The target, a type II toxin-antitoxin system MqsR family toxin from Gammaproteobacteria: MVNPDSSVEQTRDVPAYALERICELARNGKVIYGGRRVELDIQENFQMSQEEVCQCIASLDPSHFRHSKLYPGRPKWMDVYCRAWAVDGQTHDLYIKLMLGQNVMTVTLCSFHWQR

The starting design, a 69-residue minibinder: QYTMYDALKEILSADMDSDLYQIWKAADKIPAEETLRRFDELIKKYGVDDEKVRQGREIVENYVAAQQD

The two are predicted to dock like this:
Amino acid sequence: MVNPDSSVEQTRDVPAYALERICELARNGKVIYGGRRVELDIQENFQMSQEEVCQCIASLDPSHFRHSKLYPGRPKWMDVYCRAWAVDGQTHDLYIKLMLGQNVMTVTLCSFHWQR
Amino acid sequence: QYTMYDALKEILSADMDSDLYQIWKAADKIPAEETLRRFDELIKKYGVDDEKVRQGREIVENYVAAQQD
């Protein structure tokens, strides 16, 4: 589905994707970083391996869910989760945005960085 | 490192002599948008009912969408 006529991103309070499936795929290492920005954010802010990122995602629960977003001109909803995360003894909010296909055996990671 | 290429390989490599295999073989050498267009061509040729075509296309589609974010 494409939303070319919307001038404003859409938000809803219901996840587009089943969290249980996201977590299962993450436990099996099936997380694709969705671009160079995501890779750099992970390296620069967290120094985490892909396995560690997968473990972080696999431990998400429903209380971490914030909303789902659909950006103008984009075909798919993206689910947003936020959770507390500790680096160097400091705990801050981690922003995670991801997609899961209905027919796909992978999670696509769209954002993984500190909450603004 | 688990990439879009690795995911496509897992879905498509069992069909070594097909159009799907050729898309996979090219996928790490061309832009992801071109890979997506090639999947669209397969859908026109064979229809949307092929499970591997649907799964492969969706992997690439999600990757392209994530990069535009």

The site lies across the target's strands, which present I32, M99, T106, T108 and C110, and neighboring loops carrying K30, G34, R74, K76 and N103. The binder meets it mainly with helix 4, helped by Y2 near the N-terminus, a salt bridge from E10 to target K30, and the C-terminal tail. All structures and binding effects here are computed estimates, still to be confirmed by experiment.

Substitutions are always in the binder. Each variant is made from, and compared with, the baseline, meaning the best design up to that point.

## Variant 1: Y63E

Y63, in helix 4, rests against target I32 and G34. Glutamate here is predicted to be damaging, and the complex has no reliable pose. The likely cause is that a broad aromatic ring covers this nonpolar patch better than a charged side chain that prefers water.

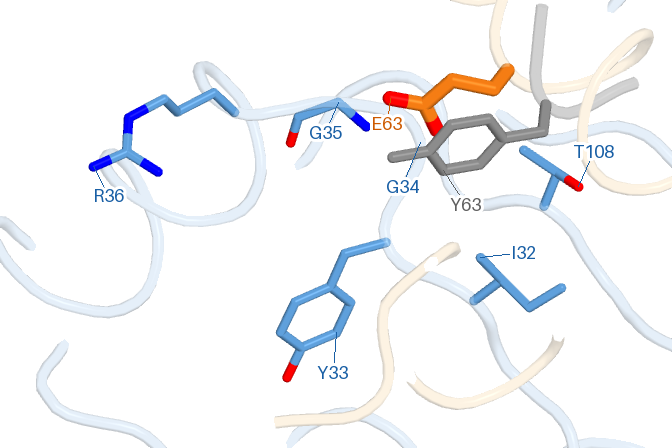
Y63E near target I32, G34 and T108, with the old side chain in gray, the new one in orange and target residues in blue. The close-ups each come from a single predicted structure, whose polar contacts are dashed; the text follows the consensus of the predictions, so the two can differ.

## Variant 2: S13E

S13 sits in a binder loop with no lasting target contact. The substitution is predicted to be tolerated, and the baseline stays. Glutamate also stays clear of the target, which probably explains the indifference, although binder I59 loses touch with target V104.

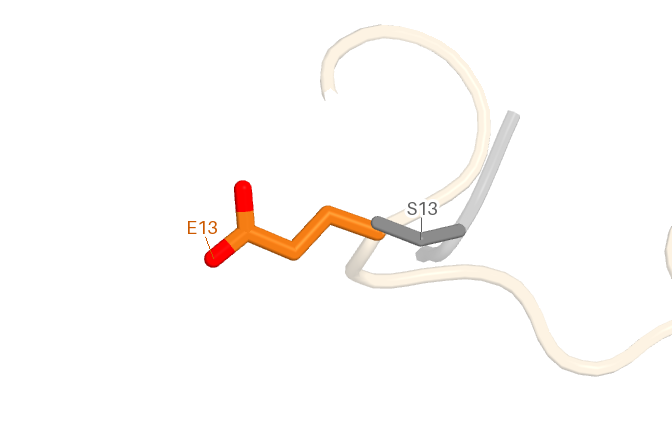
S13E, with no target residue close enough to show.

## Variant 3: A66H

A66, late in helix 4, fits against target G34 and C110. With histidine the design is less likely to bind, by the model, and cannot be placed with confidence. The helix probably lies too close to the target here to admit a ring.

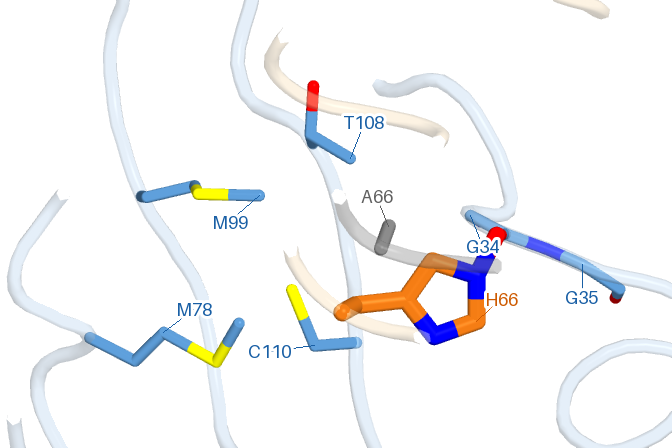
A66H among target G34, M78, M99 and C110.

## Variant 4: Q68P

Q68, in the tail, leans on target R74. Proline ranks about level and is not kept. It only grazes R74, but binder Q67 gains hydrogen bonds to R74 and the G34 backbone, while binder D69 moves its salt bridge from K97 to R74. The tail seems able to exchange one set of contacts for another.

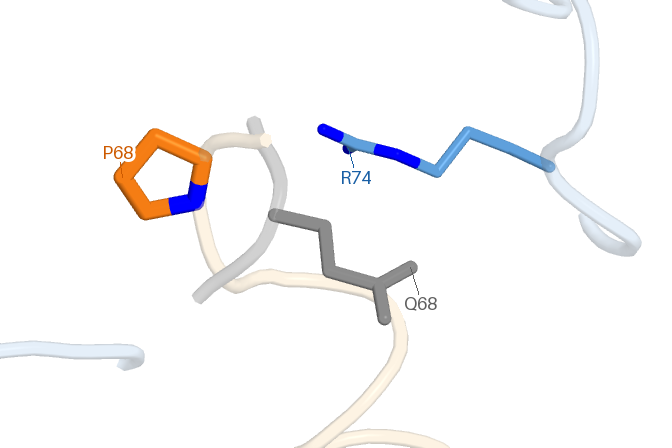
Q68P beside target R74.

## Variant 5: Y2N

Y2 lies across target K30, I32 and T106. Asparagine ranks lower, leaving no dependable pose. A short polar amide presumably cannot replace the ring's cover of I32 and the hydrocarbon part of K30.

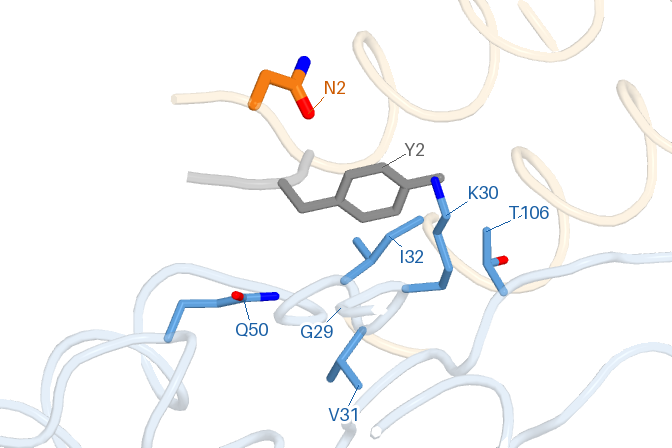
Y2N, laid onto the baseline pose, near target K30, I32 and T106.

## Variant 6: I43A

I43, in helix 3, has no steady contact with the target. The alanine variant ranks far higher and becomes the baseline. A43 is also away from the interface, and several contacts elsewhere disappear: binder Y2 with T106, Q55 with the N103 backbone, and E58 with V104. The contacts do not explain the gain, though a smaller side chain might let the binder's helices settle differently.

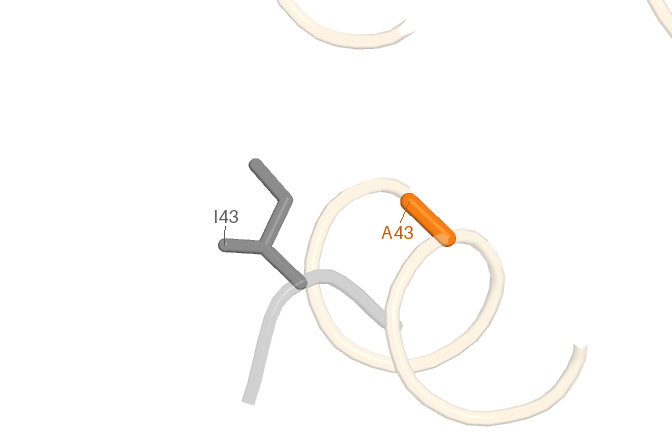
I43A, with the old binder laid onto the new pose and no target residue in range.

## Variant 7: N62D

N62, in the middle of helix 4, hydrogen-bonds to target K76 and touches M99 and T108. Aspartate is predicted to be advantageous and is carried forward. It keeps the M99 and T108 contacts, lies against K76 and forms a salt bridge with it. Adding a complementary charge with almost no change in shape is the likely benefit.

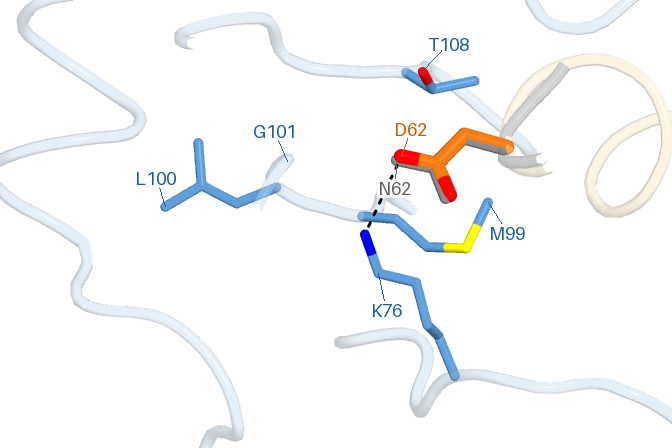
N62D with target K76, M99 and T108.

## Variant 8: D28L

D28, in a binder loop, hydrogen-bonds to the backbone of target R36. Leucine leaves the ranking essentially unchanged, so the baseline stands. It merely brushes G35 and R36. Binder R54 also loses its hydrogen bond to N103, D62 its contact with T108, and Y63 its contact with G35. These interactions appear dispensable.

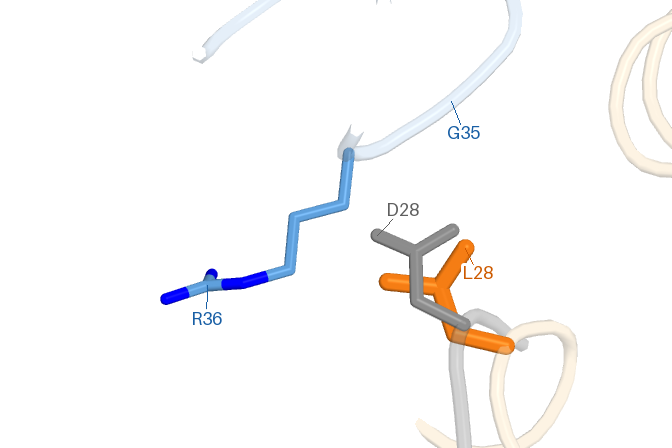
D28L next to target G35 and R36.

## Variant 9: Q68V

In the current baseline, Q68 touches target R74 and hydrogen-bonds to it through both backbone and side chain. Valine is predicted to be tolerated but is not adopted. It nestles against Y71, R74 and M78, so nonpolar contact may make up for the lost hydrogen bonds.

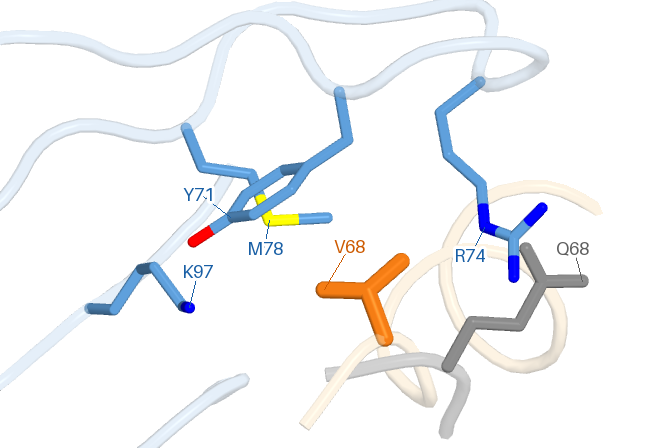
Q68V near target Y71, R74 and M78.

## Variant 10: D6T/D28L/V53K/E58P

D6 in helix 1 and V53 in helix 4 make no regular target contact, and D28 bonds to the target R36 backbone. E58, in helix 4, lies along target G101, Q102 and N103, hydrogen-bonding to the backbone of the latter two. The combination is more likely to bind, by the model, and all four substitutions enter the baseline.

T6 and K53 remain off the interface, L28 skims G35 and R36, and P58 rests on Q102. Binder Y2 gains a backbone hydrogen bond to Q50, and both Y2 and I59 now reach T106. Meanwhile binder Q1 leaves Y33, R54 loses its bond to N103, and Y63 leaves G35. A small shift in seating may be responsible, but no single substitution can be credited. Only D28L has been tried alone, and it was neutral.

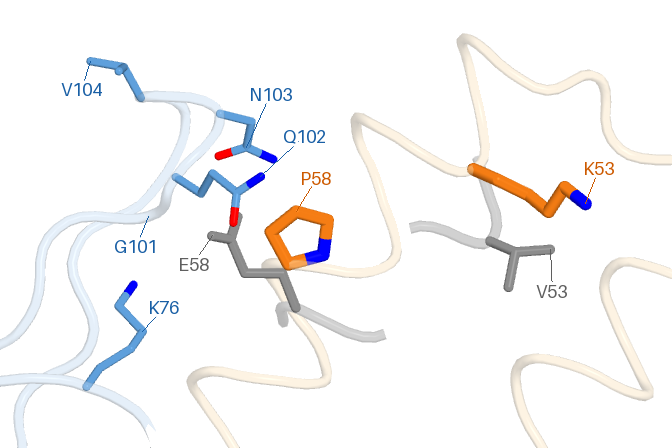
E58P and V53K, shown with target K76 and the G101 to V104 loop.

## Variant 11: Q67P

Q67, just past helix 4, makes only glancing contact with target G34 and G35. Proline is predicted to be strongly damaging and is dropped. It does make contacts, with Y71, M78 and C110, and binder L28 and Y63 move closer to G35, with L28 also meeting R36. However, binder Y2 loses Q50 and T106, and I11 loses target M105. Proline may redirect the tail and tilt the binder away from its N-terminal contacts.

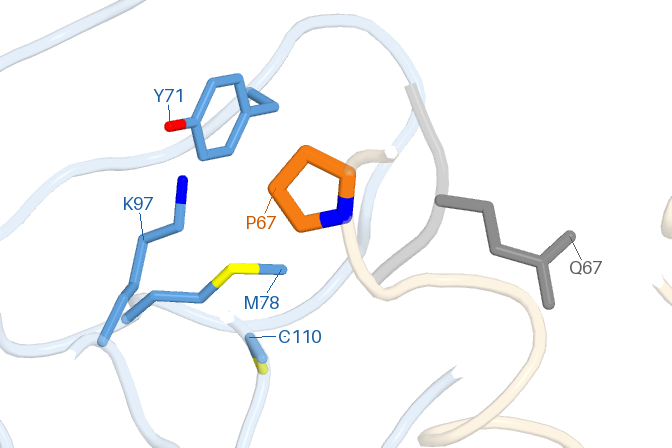
Q67P, with the old binder laid onto the new pose, near target Y71, M78 and C110.

## Variant 12: D62N

D62 forms a salt bridge with target K76 and lies against K76 and M99. Restoring asparagine ranks far lower, and no convincing pose remains. Since the two side chains are nearly the same shape, the loss points to the charge, in agreement with variant 7.

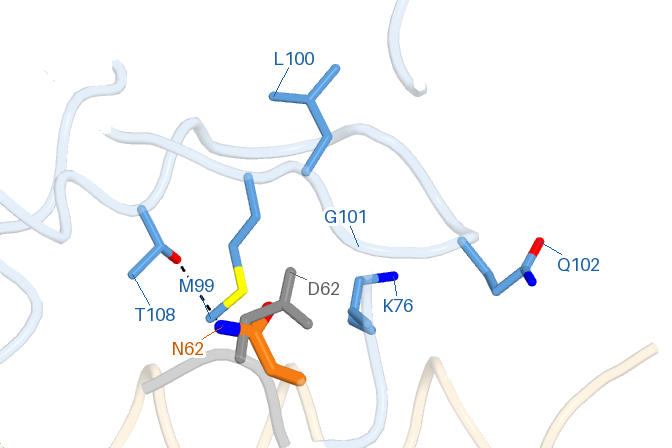
D62N facing target K76, M99 and T108.

## Variant 13: Q68Y

Q68 now makes only light contact with target R74. With tyrosine the design is much less likely to bind, by the model. Y68 lies against R74 and makes a backbone hydrogen bond to it, but binder Y2 loses its bond to Q50, and both I11 and Q55 lose M105. Proline and valine were neutral here on earlier baselines, so the large ring may be what unsettles the wider interface.

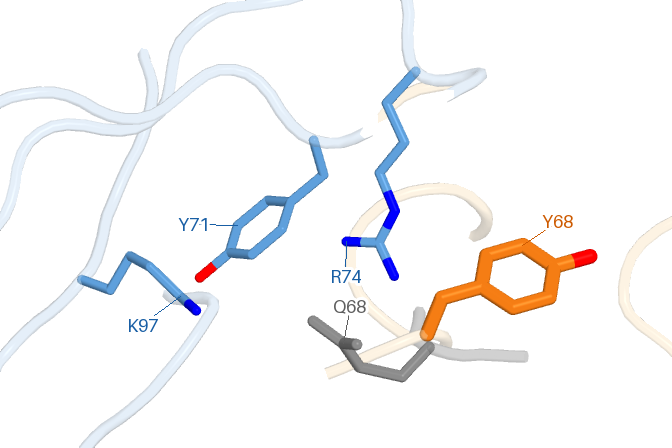
Q68Y beside target Y71, R74 and K97.

## Variant 14: Q1E/Y2N/D62F/A66V

Q1 touches target Q50, while Y2 covers K30, I32 and T106 and bonds to Q50 through its backbone. D62 pairs with K76 and touches M99, and A66 meets G34 and C110. Together the substitutions are predicted to be severely damaging, with no trustworthy pose. Y2N was already unfavorable alone, phenylalanine removes the charge at 62, and valine may crowd 66. Their shares cannot be separated, and the effect of Q1E is unknown.

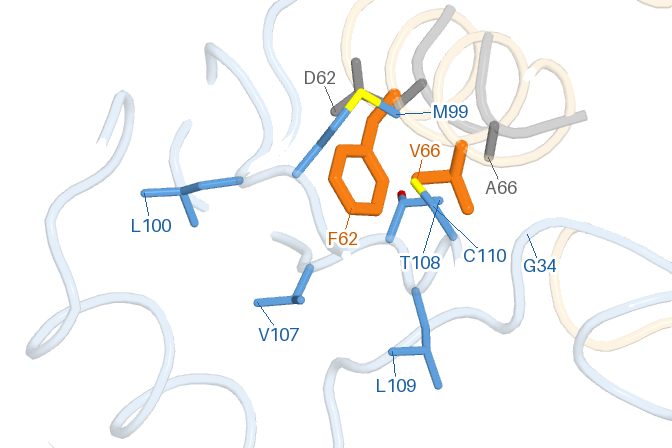
D62F and A66V, laid onto the baseline pose, near target G34, M99, T108 and C110.

## Variant 15: Q55M

Q55, in helix 4, touches target M105 and makes a backbone hydrogen bond to N103. Methionine ranks about the same and is not retained. Both interactions survive, probably because the bond needs only the main chain and either long side chain can reach M105.

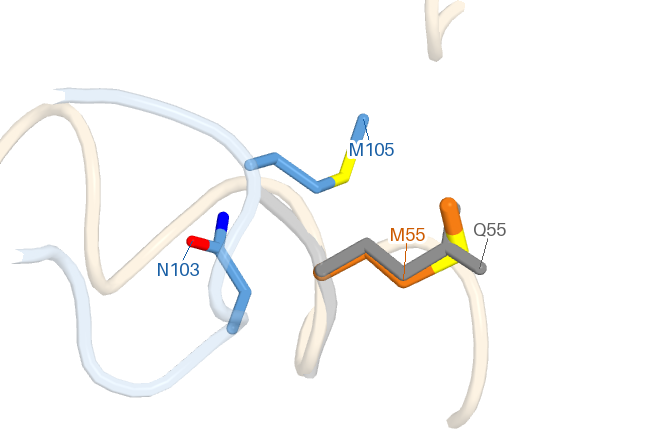
Q55M with target N103 and M105.

## Variant 16: R54L

R54, in helix 4, scarcely reaches target N103. Leucine is predicted to be neutral, leaving the baseline in place. Its contact with N103 is equally faint, suggesting that the arginine's charge contributes little to this interface.

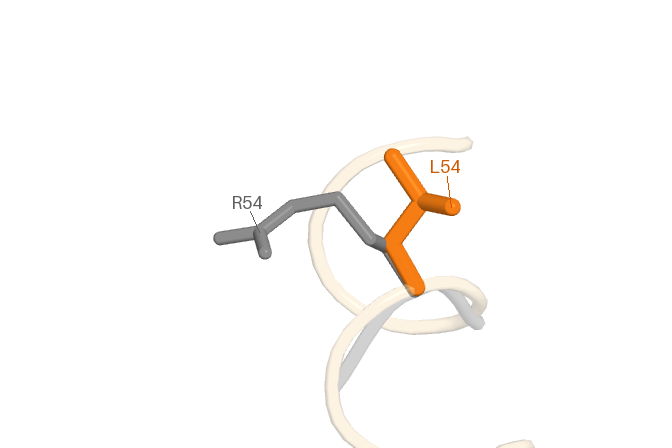
R54L, with no target residue near enough to draw.

## Variant 17: D62E

D62 sits against target M99 and K76, forming a salt bridge with the lysine. Glutamate ranks far lower, and its complex has no well-supported pose. The charge is preserved, so the extra methylene probably misplaces the carboxylate or crowds the surface. Taken with the asparagine results, this suggests that both charge and length matter.

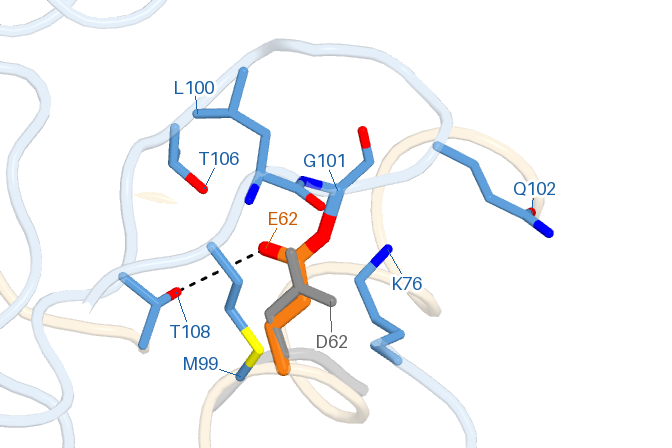
D62E among target K76, M99, T106 and T108.

## What the target favors

The best design comes from variant 10 and carries D6T/D28L/I43A/V53K/E58P/N62D. It ranks far higher than the start, and its interface is predicted with confidence.

Its sequence: QYTMYTALKEILSADMDSDLYQIWKAALKIPAEETLRRFDELAKKYGVDDEKKRQGRPIVEDYVAAQQD

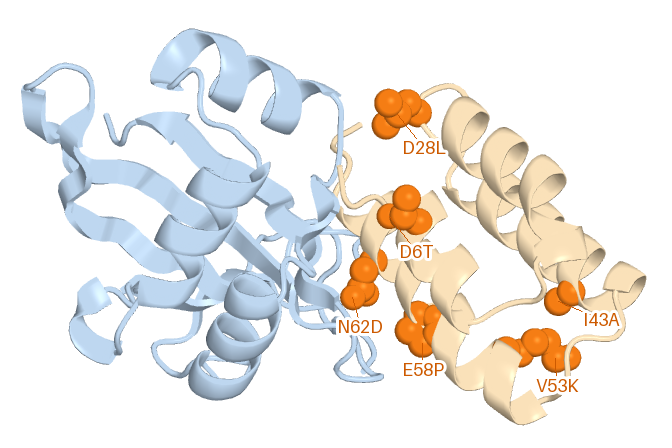
The final complex, with the target in pale blue, the binder in pale orange and side chains that differ from the start as orange spheres.

The predictions favor a helix laid closely across the target's strands. Binder position 62 is best served by aspartate, short and negative, paired with target K76 beside M99. Tyrosine suits position 63, over I32 and G34, and position 2, over K30, I32 and T106. Position 66 appears to need a small side chain such as alanine against G34 and C110.

Around this core, the model places binder E10 in a salt bridge with target K30, D69 in one with R74, I11 and Q55 against M105, and I59 against T106. Of these, only 55 was varied, and it accepts methionine. Positions 13, 28 and 54 also tolerate the changes tried. Alanine at 43 is worth keeping, and shows that a residue away from the target can strongly affect predicted binding.

The predictions argue against asparagine or glutamate at 62, replacing the tyrosines with asparagine at 2 or glutamate at 63, and bulk at 66. In the tail they disfavor proline at 67 and tyrosine at 68, both of which gain local contacts while the binder loses its hold on target Q50 and M105.